# Designing a nanobody against ketosteroid isomerase

The target is ketosteroid isomerase from Pseudomonadota: MTSDEQLIRRLYDGFNQRDMEGVLVALADDVAWANGMEGTHIHGRDAVREYWTYQWSVIDPSVEPLSFAQSDDGSTIVEVHQIVRDLQGQVLLDEVIHHAFVVQGGRVQRFDIVGPSELKNVSY

The starting nanobody, numbered sequentially rather than by an antibody scheme: QVQLQESGGGLVQPGGSLRLSCAASGDVSSILVYGWYRQSPGKQRELVATISRNGNTNHVYSVKGRFTISRENAKNAWYLQMNSLKPEDTGVYYCHAFLSDQGFSWGQGTQVTVSS

Every structure and effect described here comes from a computed prediction of the interface, and none has been confirmed by experiment.

## CDR3 beside the target's Gly36 loop

What does Asp101Ser do in the binder's CDR3, where the aspartate only grazes the target's Gly36 and Ile113?

The substitution is predicted to be helpful and is carried forward. Ser101 forms a hydrogen bond to the backbone of Gly36, while the binder's Phe104 loses contact with the target's Tyr51. A small, neutral hydroxyl probably suits this stretch of backbone better than a charged carboxylate.

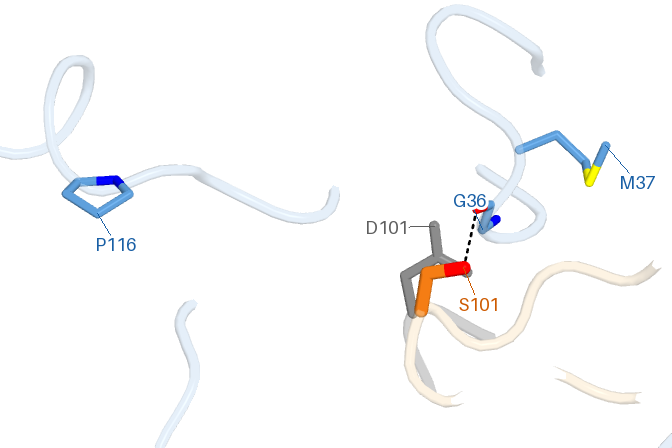
Asp101Ser, with the old side chain in gray, the new one in orange and the target's Gly36, Met37 and Pro116 in blue. The close-ups each come from a single predicted structure, whose polar contacts are dashed; a bond that most other predictions lack is treated as absent in the text.

The binder's Phe104 now rests against the target's Met37 and Tyr54. How does Phe104Gly fare?

It scores far below the best design so far. Gly104 makes a backbone hydrogen bond to Tyr54, but the ring's packing is gone. The binder's Tyr37 also leaves Tyr54, and Ser101 loses its bond to the target's Gly36. The ring may both cover nonpolar surface and steady CDR3.

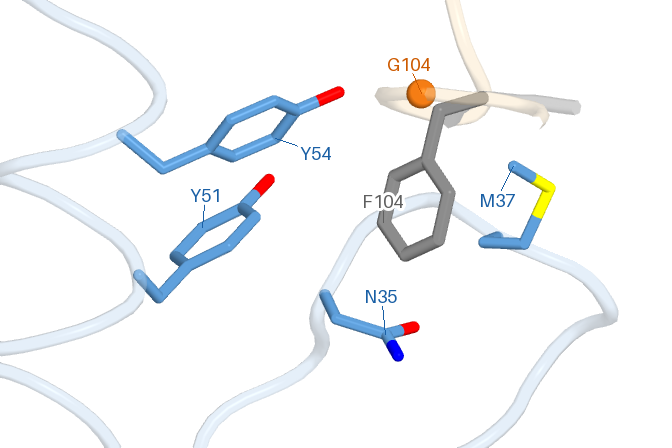
Phe104Gly beside the target's Asn35, Met37, Tyr51 and Tyr54.

What happens with Gly103Arg, at a binder glycine that brushes the target's Asn35, Gly36 and Met37?

This variant is predicted to bind much worse. Arg103 lies against those residues and Glu38, and hydrogen-bonds to the Asn35 backbone. Other CDR3 contacts appear too, but the binder's His96 and Phe98 lose their hold on the target's Tyr54. Making room for arginine probably shifts the loop.

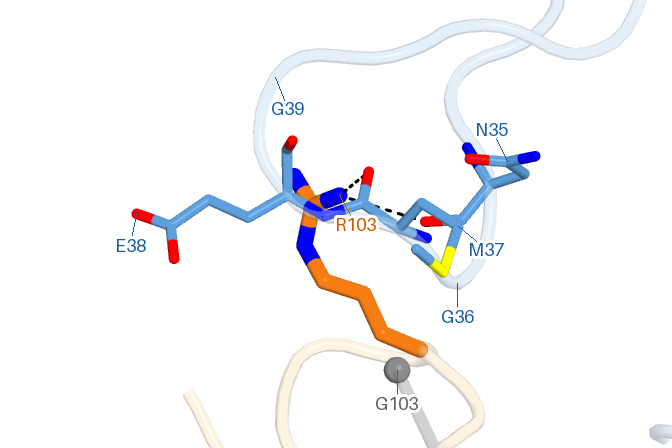
Gly103Arg along the target loop from Asn35 to Gly39.

## The binder's loops along the target's Gln82 to Leu93 stretch

In CDR2, the binder's Asn58 leans on the target's Leu87. What is the effect of Asn58Val?

The substitution is predicted to be very harmful. Val58 loses Leu87 and only skims the target's Gln88. Although valine is more hydrophobic, its short, branched shape may be unable to reach the leucine.

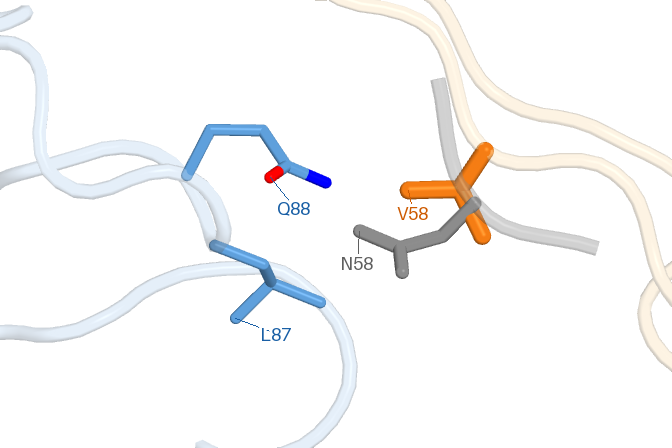
Asn58Val near the target's Leu87 and Gln88.

In CDR1, Leu32 nestles against the target's Leu92 and Leu93, while Val33 lightly touches its Val58, Ile59 and Leu92. How does Leu32Arg/Val33Phe compare?

It scores far below the best design so far, and the prediction cannot place the binder reliably, so no new contacts can be read. A charge among leucines or a bulky ring in limited space could each be responsible.

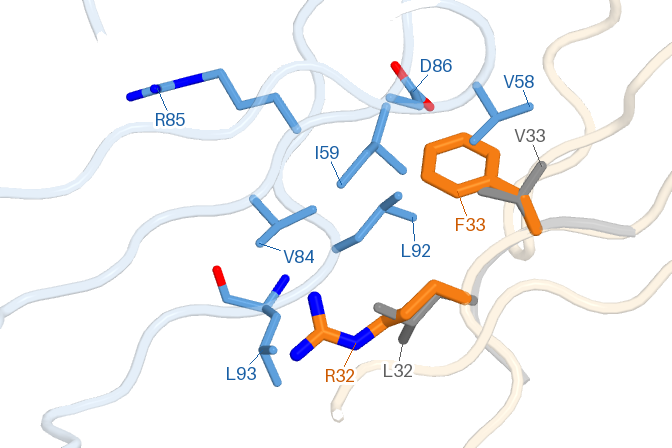
Leu32Arg/Val33Phe laid onto the earlier design's pose, near the target's Val58, Ile59, Leu92 and Leu93.

What about Asn54Ser/Gln102Leu? The binder's Asn54 touches the target's Gln90 and hydrogen-bonds to Asp86 and the Val91 backbone. The binder's Gln102 bonds to the target's Gln82 and, through its own backbone, to Tyr51.

The pair is predicted to bind better and joins Asp101Ser in the best design so far. Leu102 keeps the backbone bond and lies against Gln82, while Ser54 retains only the Gln90 contact. Nearby, the binder's Ser52 gains contact with the target's Leu92, and Asn56 loses a bond to Gln90. Leucine may suit these partly nonpolar surroundings better than glutamine, but neither substitution can be credited alone.

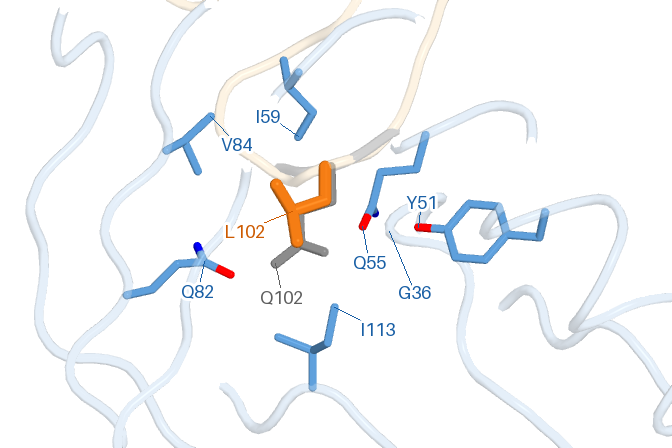
Gln102Leu among target residues including Tyr51, Gln82, Val84 and Ile113.

## The target's Tyr54 helix and its surroundings

The binder's Arg53 has only glancing contact with the target's Leu92, whereas Phe98 spreads across the target's Tyr54, Gln55, Val58 and Ile59. What does Arg53Thr/Phe98Val do?

It is predicted to be harmless but no improvement, and is not kept. Val98 holds only Val58 and Ile59, and the binder's His96 loses Tyr54. New contacts may compensate: the binder's Val33 settles against Ile59, and its Leu47 and Thr50 against Val58.

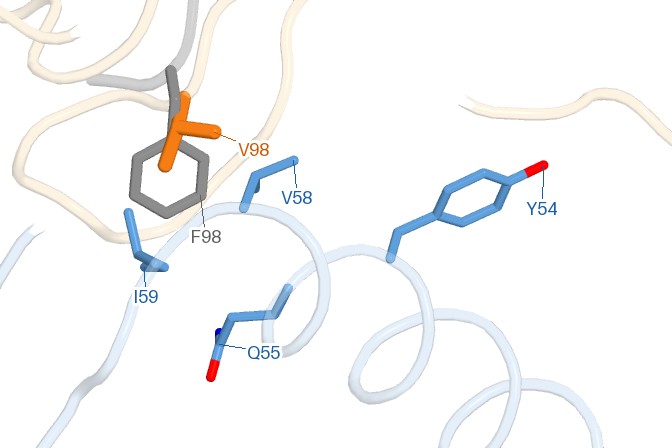
Phe98Val facing the target's Tyr54, Gln55, Val58 and Ile59.

How does Leu32Lys/Val33Pro fare, replacing the CDR1 leucine that meets the target's Leu92 and Leu93 and the valine that skims Val58, Ile59 and Leu92?

Predicted binding is far worse, and no dependable arrangement of the complex emerges. Lysine would bring charge to a hydrophobic patch and proline could distort the CDR1 backbone, but their effects cannot be separated.

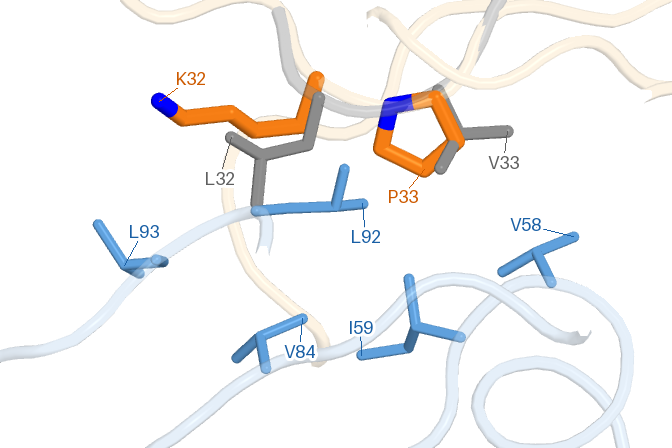
Leu32Lys/Val33Pro laid onto the earlier design's pose, beside the target's Val58, Ile59, Val84, Leu92 and Leu93.

The binder's Asn56 hydrogen-bonds to the target's Asp86 and sits against Asp86 and Gln88, while Phe104 covers the target's Met37 and Tyr54. What follows from Asn56Gln/Phe104Tyr?

This variant scores below the best design so far. Gln56 keeps its neighbors but loses the hydrogen bond, and the binder's Ser54 bonds to Asp86 instead. Tyr104 retains Tyr54 but leaves Met37. Either loss could matter, even though both substitutions are conservative.

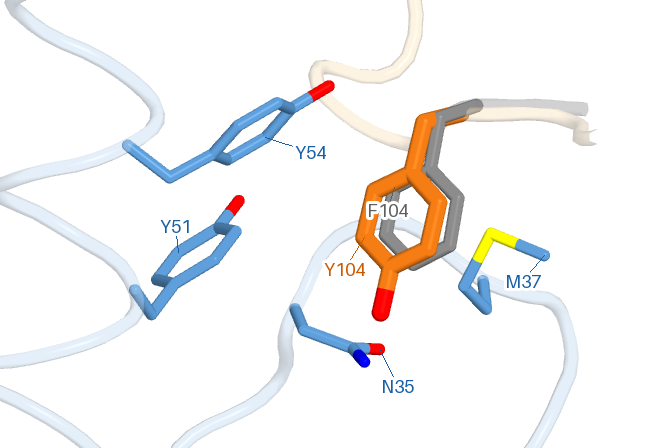
Phe104Tyr with the target's Asn35, Met37, Tyr51 and Tyr54.

What does Asn56Pro/Phe98Leu do, changing the same partner of the target's Asp86 along with the ring that spans its Tyr54, Gln55, Val58 and Ile59?

The pair is predicted to be harmful. Pro56 touches only the target's Gln88, Leu98 reaches only Val58 and Ile59, and the binder's His96 parts from Tyr54. New hydrogen bonds, from the binder's Tyr37 to the target's Ser57 and from Ser54 to Asp86, apparently do not make up the difference.

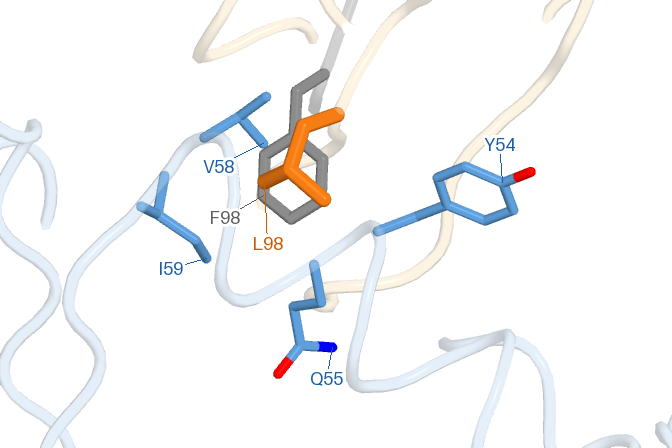
Phe98Leu next to the target's Tyr54, Gln55, Val58 and Ile59.

## Around the target's Gly36 and Asp86 loops

The binder's Ser101 hydrogen-bonds to the backbone of the target's Gly36. How does Ser101Asn compare?

It is predicted to bind worse. Asn101 makes the same bond, so the contacts do not explain the result. Since serine also scores above aspartate here, small size may be what counts.

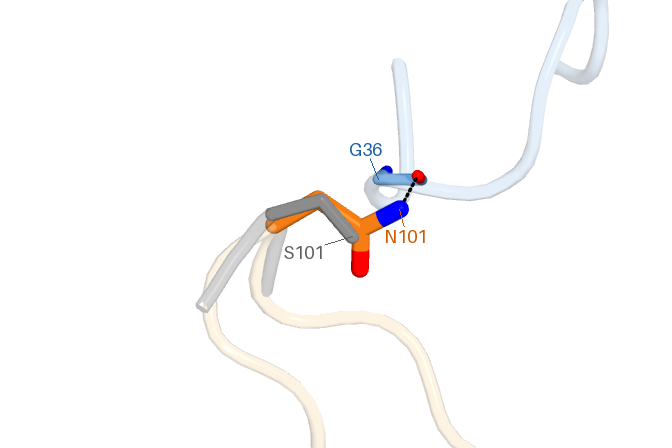
Ser101Asn beside the target's Gly36.

The binder's Leu32 lies on the target's Leu92 and Leu93, and Ser52 bonds to the target's Asp86 while touching Leu92. What happens with Leu32Phe/Ser52Thr?

The variant scores far below the best design so far, with a placement too uncertain to interpret. Both substitutions keep the general chemistry while adding bulk, which suggests a tight fit at one or both positions.

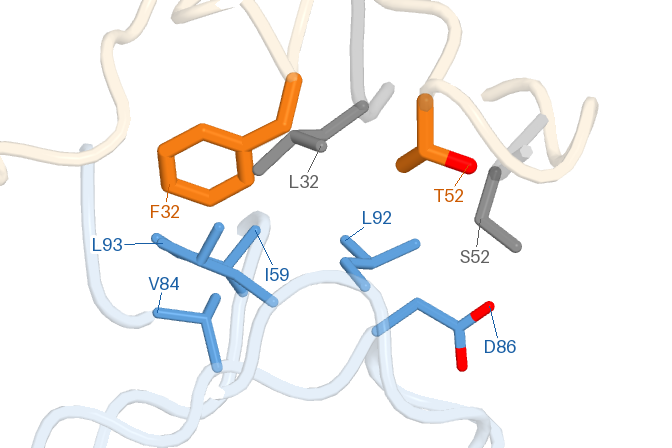
Leu32Phe/Ser52Thr with the target's Ile59, Val84, Asp86, Leu92 and Leu93.

What is the effect of Gly103Ser, where the binder's glycine just reaches the target's Asn35, Gly36 and Met37?

This small substitution is predicted to be very harmful. Ser103 makes closer contact with Gly36 and Met37, which does not account for the drop. Taken with the arginine result, it suggests that CDR3 needs a backbone shape or close approach that glycine allows.

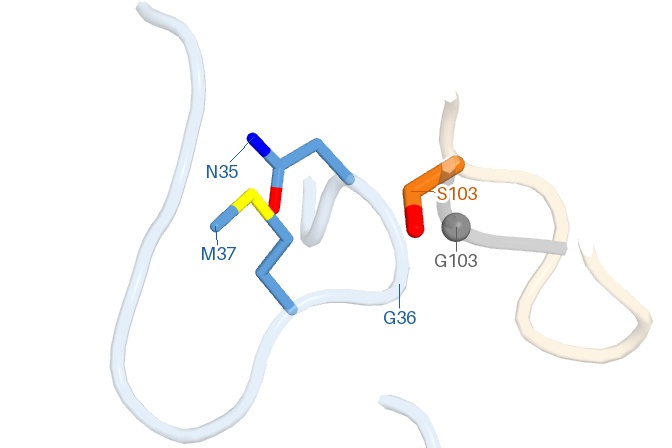
Gly103Ser against the target's Asn35, Gly36 and Met37.

In CDR2, Arg53 grazes the target's Leu92 and Ser54 rests on its Gln90. What does Arg53Ile/Ser54Val change?

It scores about level with the best design so far and is not adopted. Ile53 stays as marginal as the arginine, while Val54 keeps Gln90 and adds Leu92. These positions seem to tolerate nonpolar side chains.

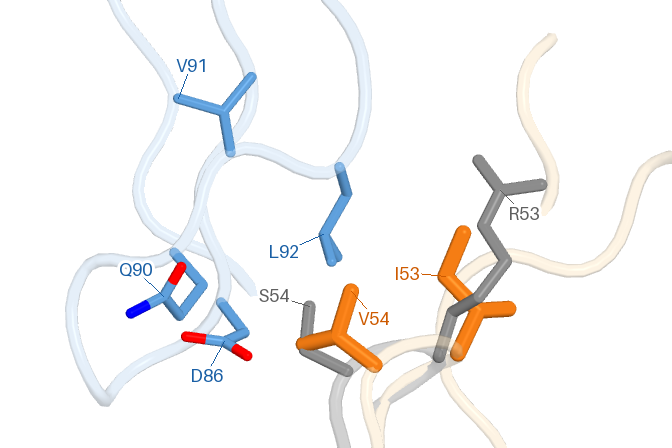
Arg53Ile/Ser54Val near the target's Asp86, Gln90, Val91 and Leu92.

How does Val33Leu/Gly103Ser fare? Both binder residues touch the target only lightly, Val33 at Val58, Ile59 and Leu92, and Gly103 from Asn35 to Met37.

It is predicted to bind far worse, and the binder's position cannot be trusted. Gly103Ser alone is enough for a large drop, so this reveals little about leucine at position 33.

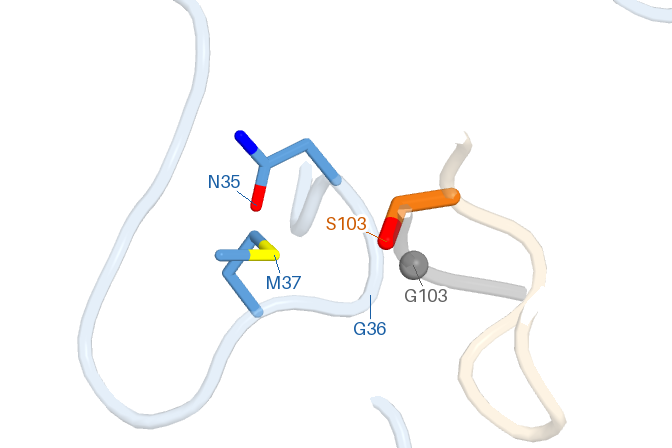
The Gly103Ser substitution of this pair, beside the target's Asn35, Gly36 and Met37.

What about Asn56Ser, at the binder asparagine that bonds to the target's Asp86 and lies against Asp86 and Gln88?

The substitution is predicted to be harmless, with no clear gain, so Asn56 stays. Ser56 loses the packing against Asp86 but keeps the hydrogen bond and the Gln88 contact. That bond may be the important feature, since the lower-scoring glutamine and proline variants lack it, though each carries another substitution.

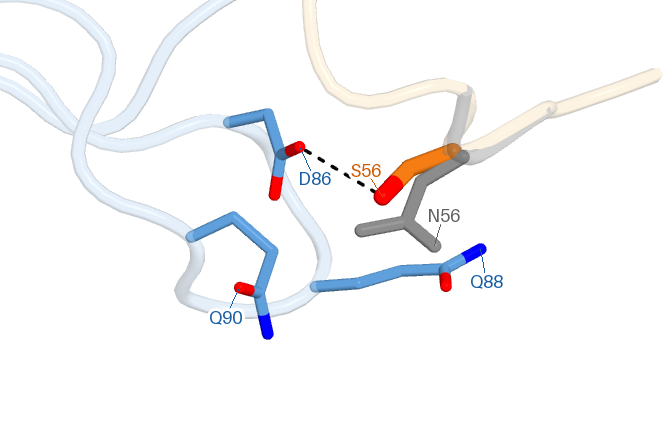
Asn56Ser with the target's Asp86, Gln88 and Gln90.

What does Arg53His/Phe98Met do, replacing the binder arginine that skims the target's Leu92 and the ring that covers its Tyr54, Gln55, Val58 and Ile59?

The pair scores below the best design so far. His53 remains peripheral, and Met98 keeps all the ring's partners except Tyr54, which the binder's His96 also loses. CDR3 gains contacts with the target's Gly36, Met37 and Tyr51. Losing Tyr54 may be costly, but the harmless Val98 variant loses it too, so the result probably depends on which contacts replace it.

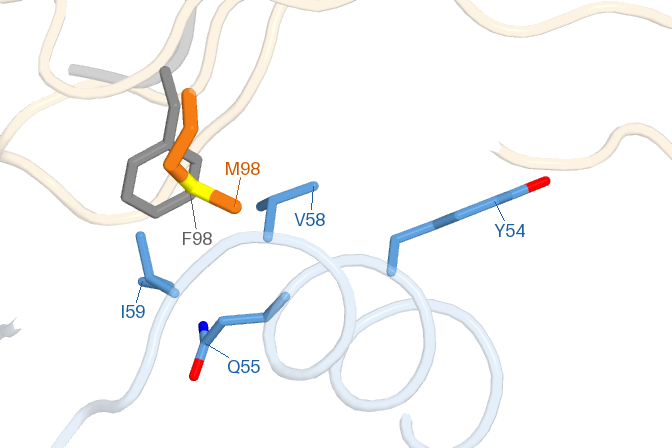
Phe98Met alongside the target's Tyr54, Gln55, Val58 and Ile59.

## The whole interface

The best design overall carries Asn54Ser/Asp101Ser/Gln102Leu. It is predicted to bind far better than the starting nanobody, and its interface is modelled with confidence.

Its sequence: QVQLQESGGGLVQPGGSLRLSCAASGDVSSILVYGWYRQSPGKQRELVATISRSGNTNHVYSVKGRFTISRENAKNAWYLQMNSLKPEDTGVYYCHAFLSSLGFSWGQGTQVTVSS

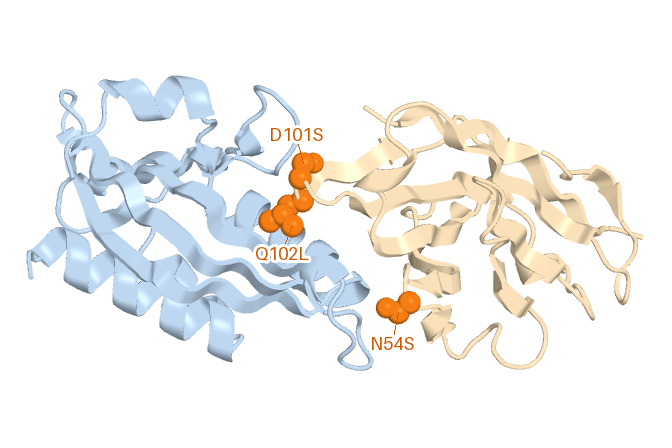
The final complex, with the target in pale blue, the binder in pale orange and the Asn54Ser/Asp101Ser/Gln102Leu side chains as orange spheres.

The predictions favor a CDR3 that covers the target's Tyr54 helix with His96, Phe98 and Phe104. Between these rings, they favor a small hydrogen-bonding serine at 101 for the target's Gly36 backbone and glycine at 103. Leucine at 102 is favored too, though tested only together with Ser54.

Elsewhere, they favor binder Leu32 against the target's Leu92 and Leu93, short polar side chains at 52 and 56 to bond with its Asp86, and Asn58 over valine. Binder positions 53 and 54 appear more permissive.

The clearest things to avoid are adding a side chain at 103 and removing the ring at 104. Changes at 32 and 33 also look risky, although all come paired with another substitution. Extra contacts alone do not ensure better predicted binding to this target.